Reading the interface of a nanobody against a possible AsnC family regulator

The target is a possible transcriptional regulatory protein of the AsnC family from Bacillota, and its sequence here may cover just one domain. The binder is a 117-residue nanobody (VHH). All structures and binding outcomes below are computed rather than measured.

Target sequence: MGVEAYRFAVNIEKKENKQAIKEKLLELGGILISEDVCGRINIDFCYEEGIIEVLMENPYEIHKELRGVENISNVKNQLRVYMRIAKPNSEKVIDKLMVLLSDINSYFGIKGILDLITGKKVDICDYTEFKNDFIKAKIEFETFYSGIPYPIKCHEVFPKYREIMGEK

Starting nanobody: DVQLVESGGGVVQPGGSLRLSCVASGYTRRLHLMGWYRQAPGKEREKVAHIFGSRLTSYADSAKGRFTISRDESKNTVYLQMNSLRPEDTAAYYCRAYDFETSTEYWGQGTLVTVSS

Structure prediction before any mutation:
């Protein structure tokens, strides 16, 4: 359904309220995209290499589309932060992600990372495997949808592809 | 330039303990990922333990429950506490670090651990 996106979730220790976490993410270079009445907060981290799209949800709501790939027993003292990266972005954006995750871990503490495509826990300490998983997904996607420039957001991928192919 | 210097290796009897240290000298940037690999004679180098930042850790199956990685960022030092040592743990132990801001990998020269009666 989001075949253009590489998706994962980061569980962090809930030491502070969601607004304090939002403010720290903005200090780390995030750009606030939206904050709705349901408490959903969208923040983008924009680099030459690509865009990391971050969604903070209400921690007491179960996201039905993602339930099958998460451990439901971990909700009480954690905030789940959803992240996605459009596959046409450069794989070099993964090193930027690791810097971001290092800062998040330093300020809040990371309890775990879940690959939402495979359902597997991601060992961030084994970053080469994680980066290779992104590259594999990118290559598979680009077999069908080549020539899309980066940096790019997930929702822009197919409109941009249609533009490139001359579809108006 | 960054240099990684290991220490704490030696000879110990089975069941004993050792604490390895790795100090990053010449360091002016964050080393986001640090860890330990080992290489026994005639074998390939294998991961033992990694630490990301100050507290997110990962262990090889052979190390779980016996070894503990920790880090003192103020001293640019990573530690490997090795307990309940076995002859199979005999190897050269190497410190590794990675800086994601520069995409640069660093290795130490190694420290020898020998577990024998």
């Amino acid at each position: 359904m989001g075949v253009e996106a590489y998706r994962f979730a980061v569980n962090i220790e809930k030491k502070e309220n969601k607004q304090a976490i939002k403010e720290k993410l903005l200090e780390l270079g995030g750009i606030l995209i939206s904050e709705d009445v349901c408490g959903r907060i969208n923040i983008d981290f924009c680099y030459e290499e690509g865009i990391i799209e971050v969604l903070m949800e209400n921690p007491y709501e179960i996201h039905k589309e993602l339930r099958g790939v998460e451990n439901i027993s971990n909700v009480k003292n954690q905030l789940r932060v959803y992240m996605r990266i459009a596959k046409p972005n450069s794989e070099k954006v993964i090193d930027k992600l690791m810097v971001l995750l290092s800062d998040i871990n330093s300020y809040f503490g990371i309890k775990g990372i879940l690959d939402l495509i495979t359902g597997k826990k991601v060992d961030i300490c084994d970053y080469t495997e994680f980066k290779n998983d992104f590259i594999k997904a990118k290559i598979e996607f680009e077999t069908f949808y080549s020539g899309i420039p980066y940096p790019i957001k997930c929702h822009e991928v197919f409109p941009k592809y249609r533009e490139i192919m001359g579809e108006k | 330039d960054v240099q990684l210097v290991e220490s704490g290796g030696g000879v110990v009897q089975p069941g004993g303990s050792l604490r390895l240290s790795c100090v990053a000298s010449g360091y002016t940037r964050r080393l986001h990922l640090m860890g330990w690999y080992r290489q026994a004679p005639g074998k390939e180098r294998e991961k033992v333990a990694h630490i990301f930042g100050s507290r997110l850790t990962s262990y090889a199956d052979s190390a779980k429950g016996r070894f503990t990685i920790s880090r003192d960022e103020s001293k640019n030092t990573v530690y490997l506490q090795m307990n309940s040592l076995r002859p199979e743990d005999t190897a050269a132990y190497y410190c590794r670090a990675y800086d994601f801001e520069t995409s640069t990998e660093y290795w130490g020269q190694g420290t020898l651990v020998t577990v024998s009666s």

Residues are numbered sequentially along each chain, not by an antibody scheme. The starting design sits across a helical stretch of the target, running from D95 to S106, and a neighboring segment from D123 to Y127.

In the binder's CDR1, R30 forms a salt bridge with target D103, while H32 rests on target S102 and L33 on target C125. In CDR2, H50 and S58 also meet target C125, F52 and L56 supply hydrophobic contacts around target I124, and R55 hydrogen bonds to the backbone of target N105. In CDR3, Y98 and F100 lie against target Y127, E101 touches target V99, and S103 hydrogen bonds to target D95.

Each mutant is built on the baseline, the best design so far, and compared with it. Swaps always refer to the binder.

1. The swap is Y98M in CDR3, where the tyrosine lies against target Y127. Predicted affinity rises sharply, and this mutant becomes the baseline. The methionine keeps the same partner, so the gain probably comes from fit: a slim, flexible side chain may settle beside the target's ring more easily than a rigid aromatic one.

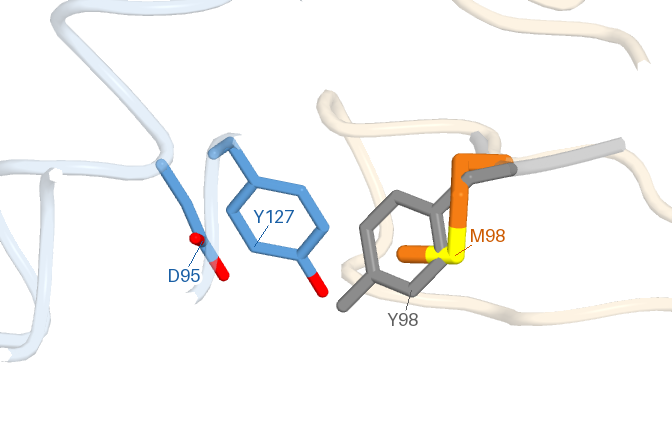
Y98M beside target D95 and Y127, with the old side chain in gray, the new one in orange and the target's residues in blue. Each close-up shows one of several predicted models, with close polar atoms joined by dashes; the description keeps to bonds found in a majority of the models.

2. This mutant combines L56I in CDR2 with F100L in CDR3. Binder L56 contacts target N105 and I110, and F100 covers target D95, M98 and Y127. The pair comes out far behind in the prediction and is dropped. The nanobody can no longer be placed reliably on the target. Both swaps preserve hydrophobicity but change shape, moving a branch in one case and removing a flat ring in the other, and either could be responsible.

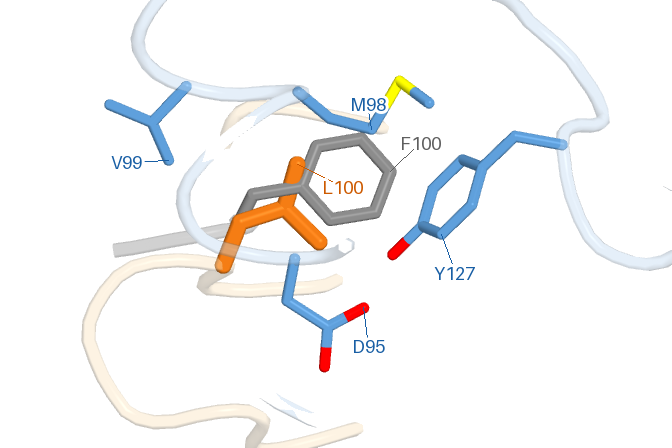
F100L with target D95, M98, V99 and Y127.

3. L33G in CDR1 is paired with G53E in CDR2. The leucine rests on target C125, and the glycine only grazes target N105. In silico the mutant underperforms badly, so the baseline stands. No dependable binding arrangement emerges. Losing the leucine may leave a hollow over the cysteine, while glutamate brings bulk and charge where there was no side chain, but the two effects cannot be separated.

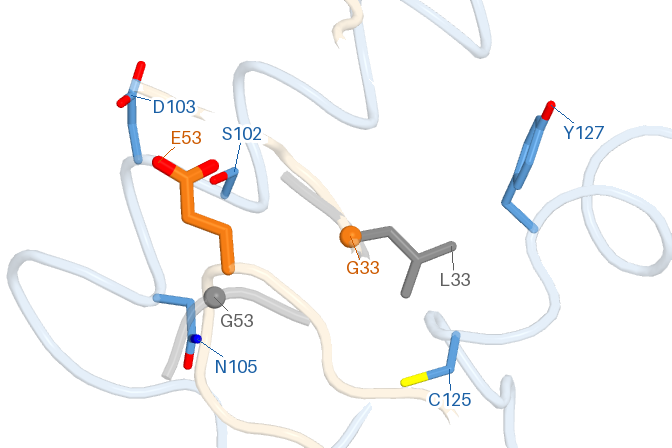
L33G and G53E, laid onto the earlier design's pose, with target S102, D103, N105, C125 and Y127.

4. F52V changes the CDR2 ring that nestles among target M98, L101, S102 and I124. Predicted affinity falls steeply, and the phenylalanine stays. The mutant's position on the target is uncertain. Valine is hydrophobic but much shorter, and it probably cannot span the largely nonpolar patch between the target's helix and loop.

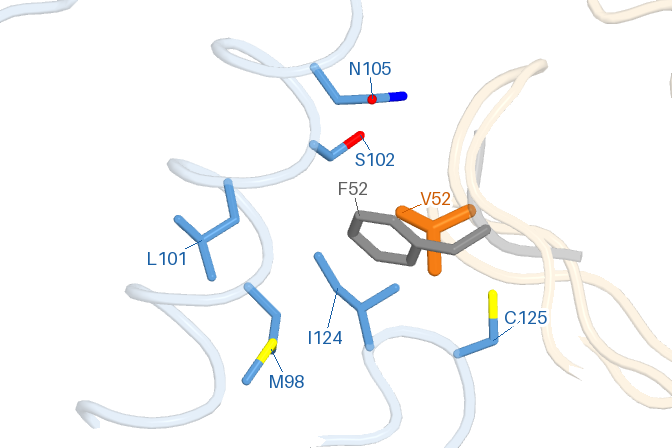
F52V with target M98, L101, S102, N105, I124 and C125.

5. Here R30Y is made together with M98Y. Binder R30 forms the salt bridge with target D103, and binder M98 leans on target Y127. The mutant lands far behind the baseline in the prediction and is set aside. It has no trustworthy pose. Restoring tyrosine at 98 undoes the earlier gain, which makes it a reasonable suspect, although the loss of the salt bridge could contribute too.

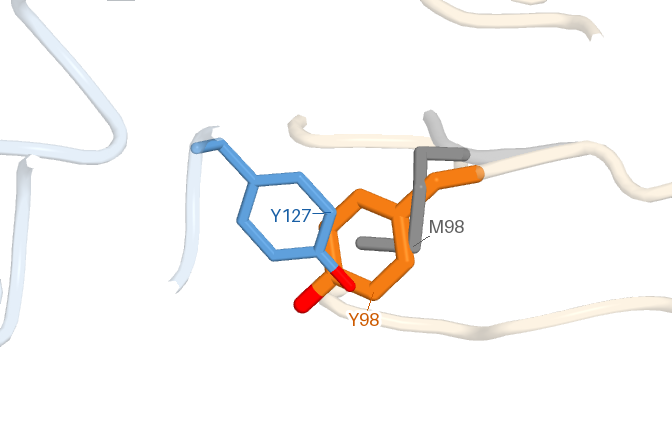
M98Y next to target Y127.

6. The swaps are R96Q and E101S, both in CDR3. The arginine brushes target Y127, and the glutamate lies against target V99. This mutant outperforms the baseline in silico, and both swaps are carried forward. Binder Q96 makes no lasting contact with the target, and S101 only skims target K96 and V99. Elsewhere, binder R30 gains a hydrogen bond to target S102, and R55 recovers its bond to the backbone of target N105. Removing charged groups from partly nonpolar surroundings may let the nanobody seat better, though neither swap can be credited alone.

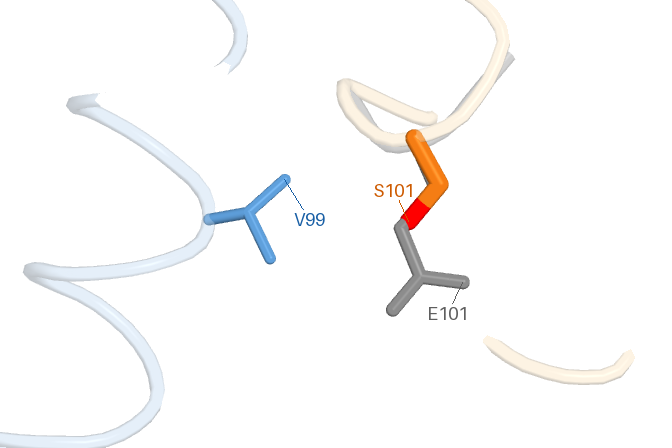
E101S beside target V99.

7. R55N replaces a CDR2 arginine that hydrogen bonds to the backbone of target N105 and lies close to target K15. Predicted affinity rises, making this the new baseline. The asparagine also hydrogen bonds to target N105. The likely benefit is that a neutral amide keeps the polar link without holding a positive charge near the target's lysine.

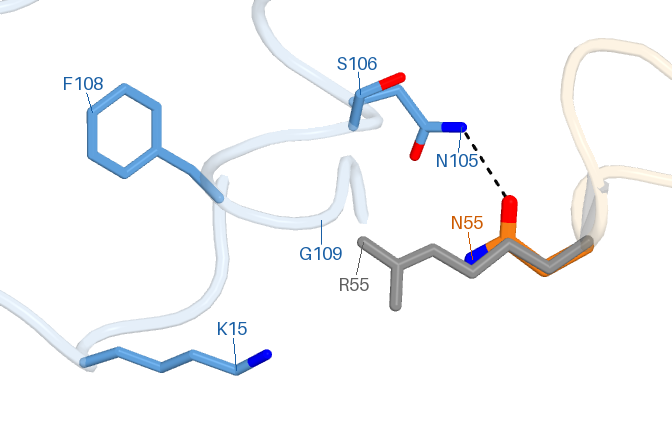
R55N with target K15, N105, S106, F108 and G109.

8. F100Y adds a hydroxyl to the CDR3 ring that contacts target D95, M98 and Y127. The mutant comes out behind in the prediction and is not kept. Tyrosine still meets target M98 and Y127 but loses touch with D95. The extra group may nudge the ring out of place, or be awkward to bury without a good hydrogen-bonding partner.

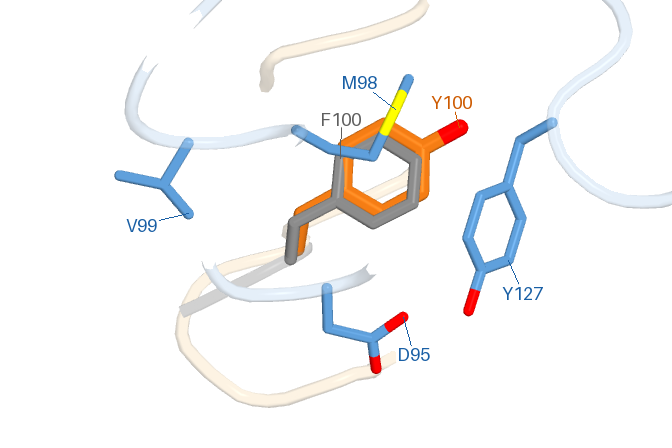
F100Y with target D95, M98, V99 and Y127.

9. R30Y is now combined with T57V in CDR2. The arginine pairs with target D103, while the threonine makes only glancing contact with target C125. Predicted affinity is essentially unchanged, and so is the baseline. Binder Y30 just reaches target S102, and V57 grazes target C125 as the threonine did. Either both swaps matter little or their effects cancel.

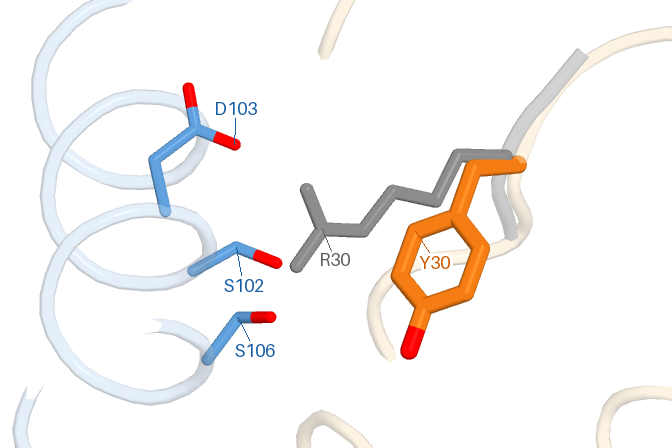
R30Y with target S102, D103 and S106.

10. This mutant carries R30Y alone, again replacing the partner of target D103. It comes out level with the baseline in the prediction, and the arginine is retained. The tyrosine offers only a light touch on target S102, so the salt bridge appears dispensable, perhaps because water competes for both charges. The result suggests that T57V is close to neutral as well. It also points toward M98Y as the main problem in mutant 5, although that baseline was different.

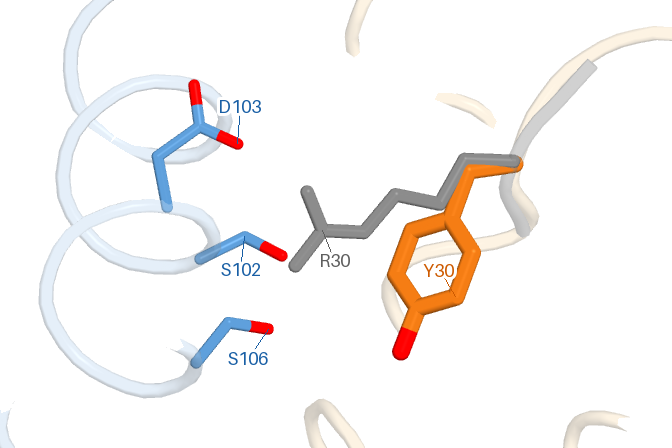
R30Y on its own, near target S102, D103 and S106.

11. F100I puts a branched aliphatic side chain in place of the ring lying on target D95, M98 and Y127. It underperforms by a wide margin in silico and is discarded. Isoleucine reaches the same target residues, but other contacts disappear: the salt bridge from binder framework K47 to target D126, the contact of binder L56 with target N105, and the hydrogen bond from binder S103 to target D95. The shape of phenylalanine may therefore help set how the whole nanobody sits.

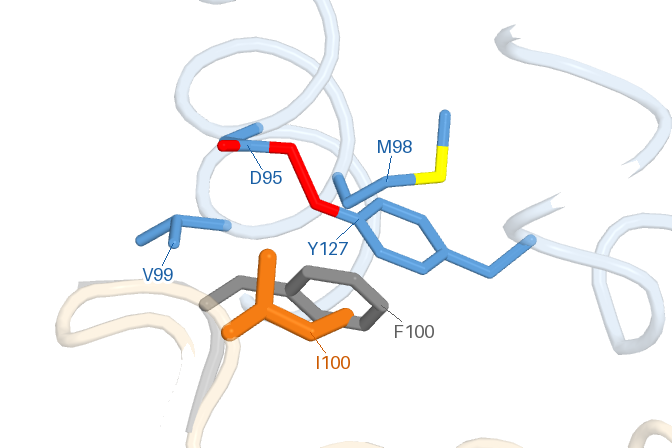
F100I with target D95, M98, V99 and Y127.

12. M98W and F100W enlarge two CDR3 side chains. In this baseline, binder M98 only lightly touches target D95 and Y127, while F100 sits on target D95, M98 and Y127. Predicted affinity falls a long way, and neither swap is kept. W98 presses against target Y127, W100 keeps the phenylalanine's partners, and binder K47 moves its salt bridge from target D126 to D123. That switch suggests that the added bulk shifts the binder, though it does not show which tryptophan is to blame.

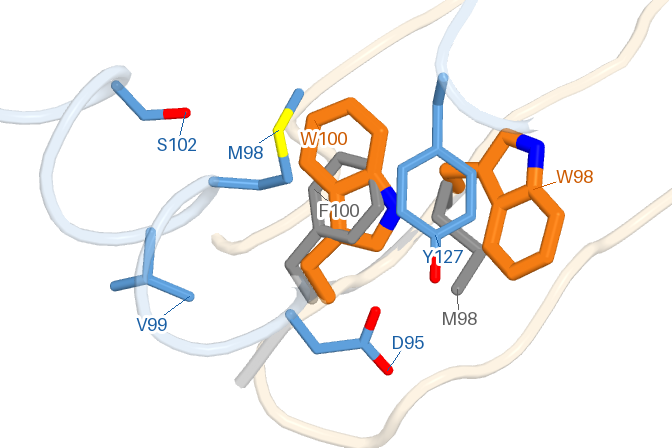
F100W and M98W with target D95, M98, V99, S102 and Y127.

13. G53H adds a side chain to the CDR2 glycine that skims target N105. The prediction puts this mutant far behind, so glycine remains. Histidine does make a new contact, with target S106, but it may crowd the helix or strain a loop shape that glycine adopts easily. Either reading also fits the G53E swap in mutant 3.

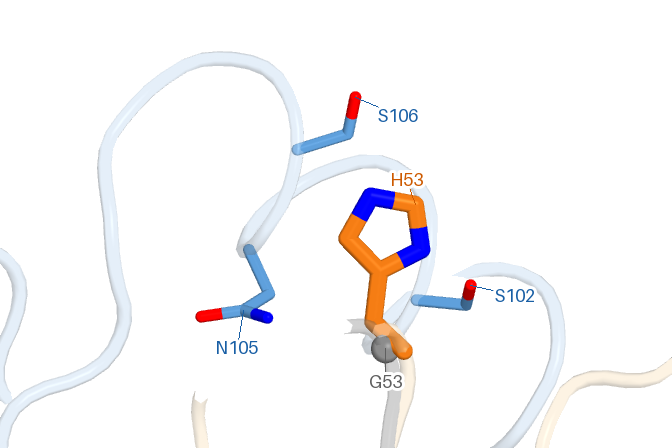
G53H with target S102, N105 and S106.

14. The swaps F52G and N55L both fall in CDR2. Binder F52 fills the space by target M98, L101, S102 and I124, and N55 hydrogen bonds to target N105. The mutant heavily underperforms in silico and goes no further. Its placement on the target is unresolved. Given the result with F52V, removing the ring could be enough to explain this, but leucine also gives up a side-chain hydrogen bond, at a cost that cannot be read separately.

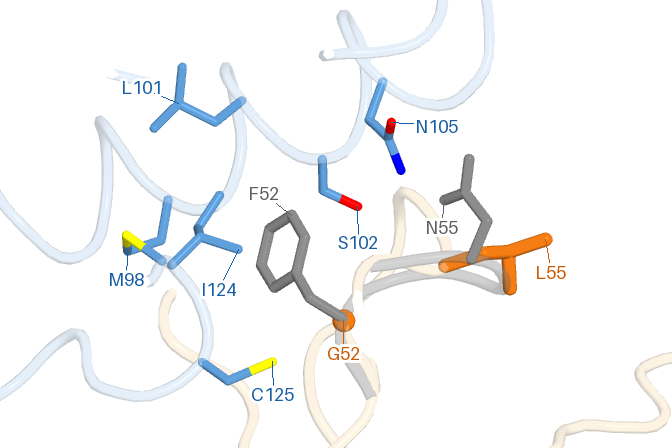
F52G and N55L, laid onto the earlier design's pose, with target M98, L101, S102, N105, I124 and C125.

15. F52R puts a long, charged side chain where the ring meets target M98, L101, S102 and I124. Predicted affinity falls sharply, leaving the baseline as it is. No convincing pose is found. Arginine has plenty of reach, but its charged tip is presumably a poor match for this greasy patch. Together with the valine and glycine mutants, this suggests that the site needs both size and nonpolar surface.

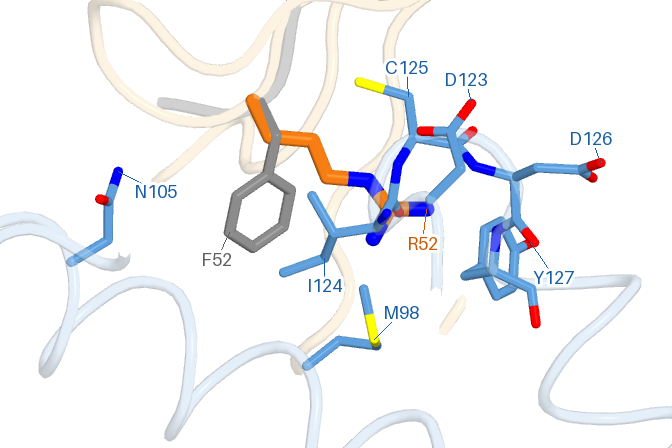
F52R, laid onto the earlier design's pose, with target M98, N105, D123, I124, C125, D126 and Y127.

16. H32D in CDR1 is combined with M98Y in CDR3. The histidine lies against target V99 and S102, and the methionine brushes target D95 and Y127. This pair comes out far behind in the prediction and is not adopted. Binder D32 touches and hydrogen bonds to target S102 but no longer meets V99, and Y98 rests on target Y127. Meanwhile binder L56 loses contact with target N105, and F100 with target D95. Tyrosine at 98 is again a suspect, though an aspartate facing a helix that carries D103 may also be unfavorable.

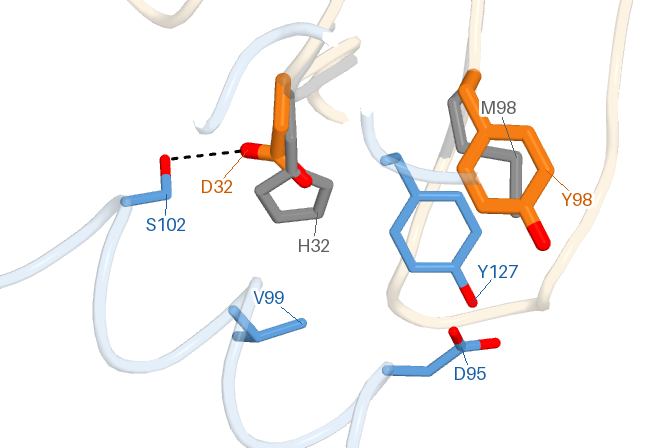
H32D and M98Y with target D95, V99, S102 and Y127.

The best design overall is mutant 7, which carries R55N, R96Q, Y98M and E101S. It comes out far ahead of the starting nanobody in the prediction, and its interface is modelled with confidence.

Final nanobody: DVQLVESGGGVVQPGGSLRLSCVASGYTRRLHLMGWYRQAPGKEREKVAHIFGSNLTSYADSAKGRFTISRDESKNTVYLQMNSLRPEDTAAYYCQAMDFSTSTEYWGQGTLVTVSS

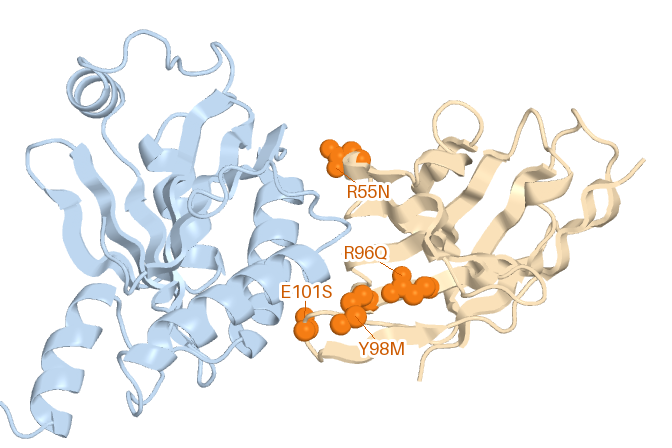
The whole final complex, with the target in pale blue, the binder in pale orange and the side chains that differ from the start as orange spheres.

For this target, the predictions favor an interface built around two binder phenylalanines. F52 covers target M98, L101, S102 and I124, and F100 covers target D95, M98 and Y127. Every mutant that alters either one falls behind, even when the replacement is hydrophobic or aromatic. At binder position 98, flexible methionine is preferred to tyrosine, while position 53 is best left as glycine and position 55 suits a neutral hydrogen-bonding partner for target N105. Glutamine at 96 and serine at 101 are favored as a pair.

Binder H32, L33, H50 and L56 provide supporting packing, and K47, S58 and S103 make polar links to target D126, D123 and D95 respectively, although none is tested alone. Binder positions 30 and 57 appear more tolerant. The predictions argue against shrinking or charging the side chain at 52, reshaping the one at 100, crowding 53 or 98 with a ring, and placing a positive charge near target K15.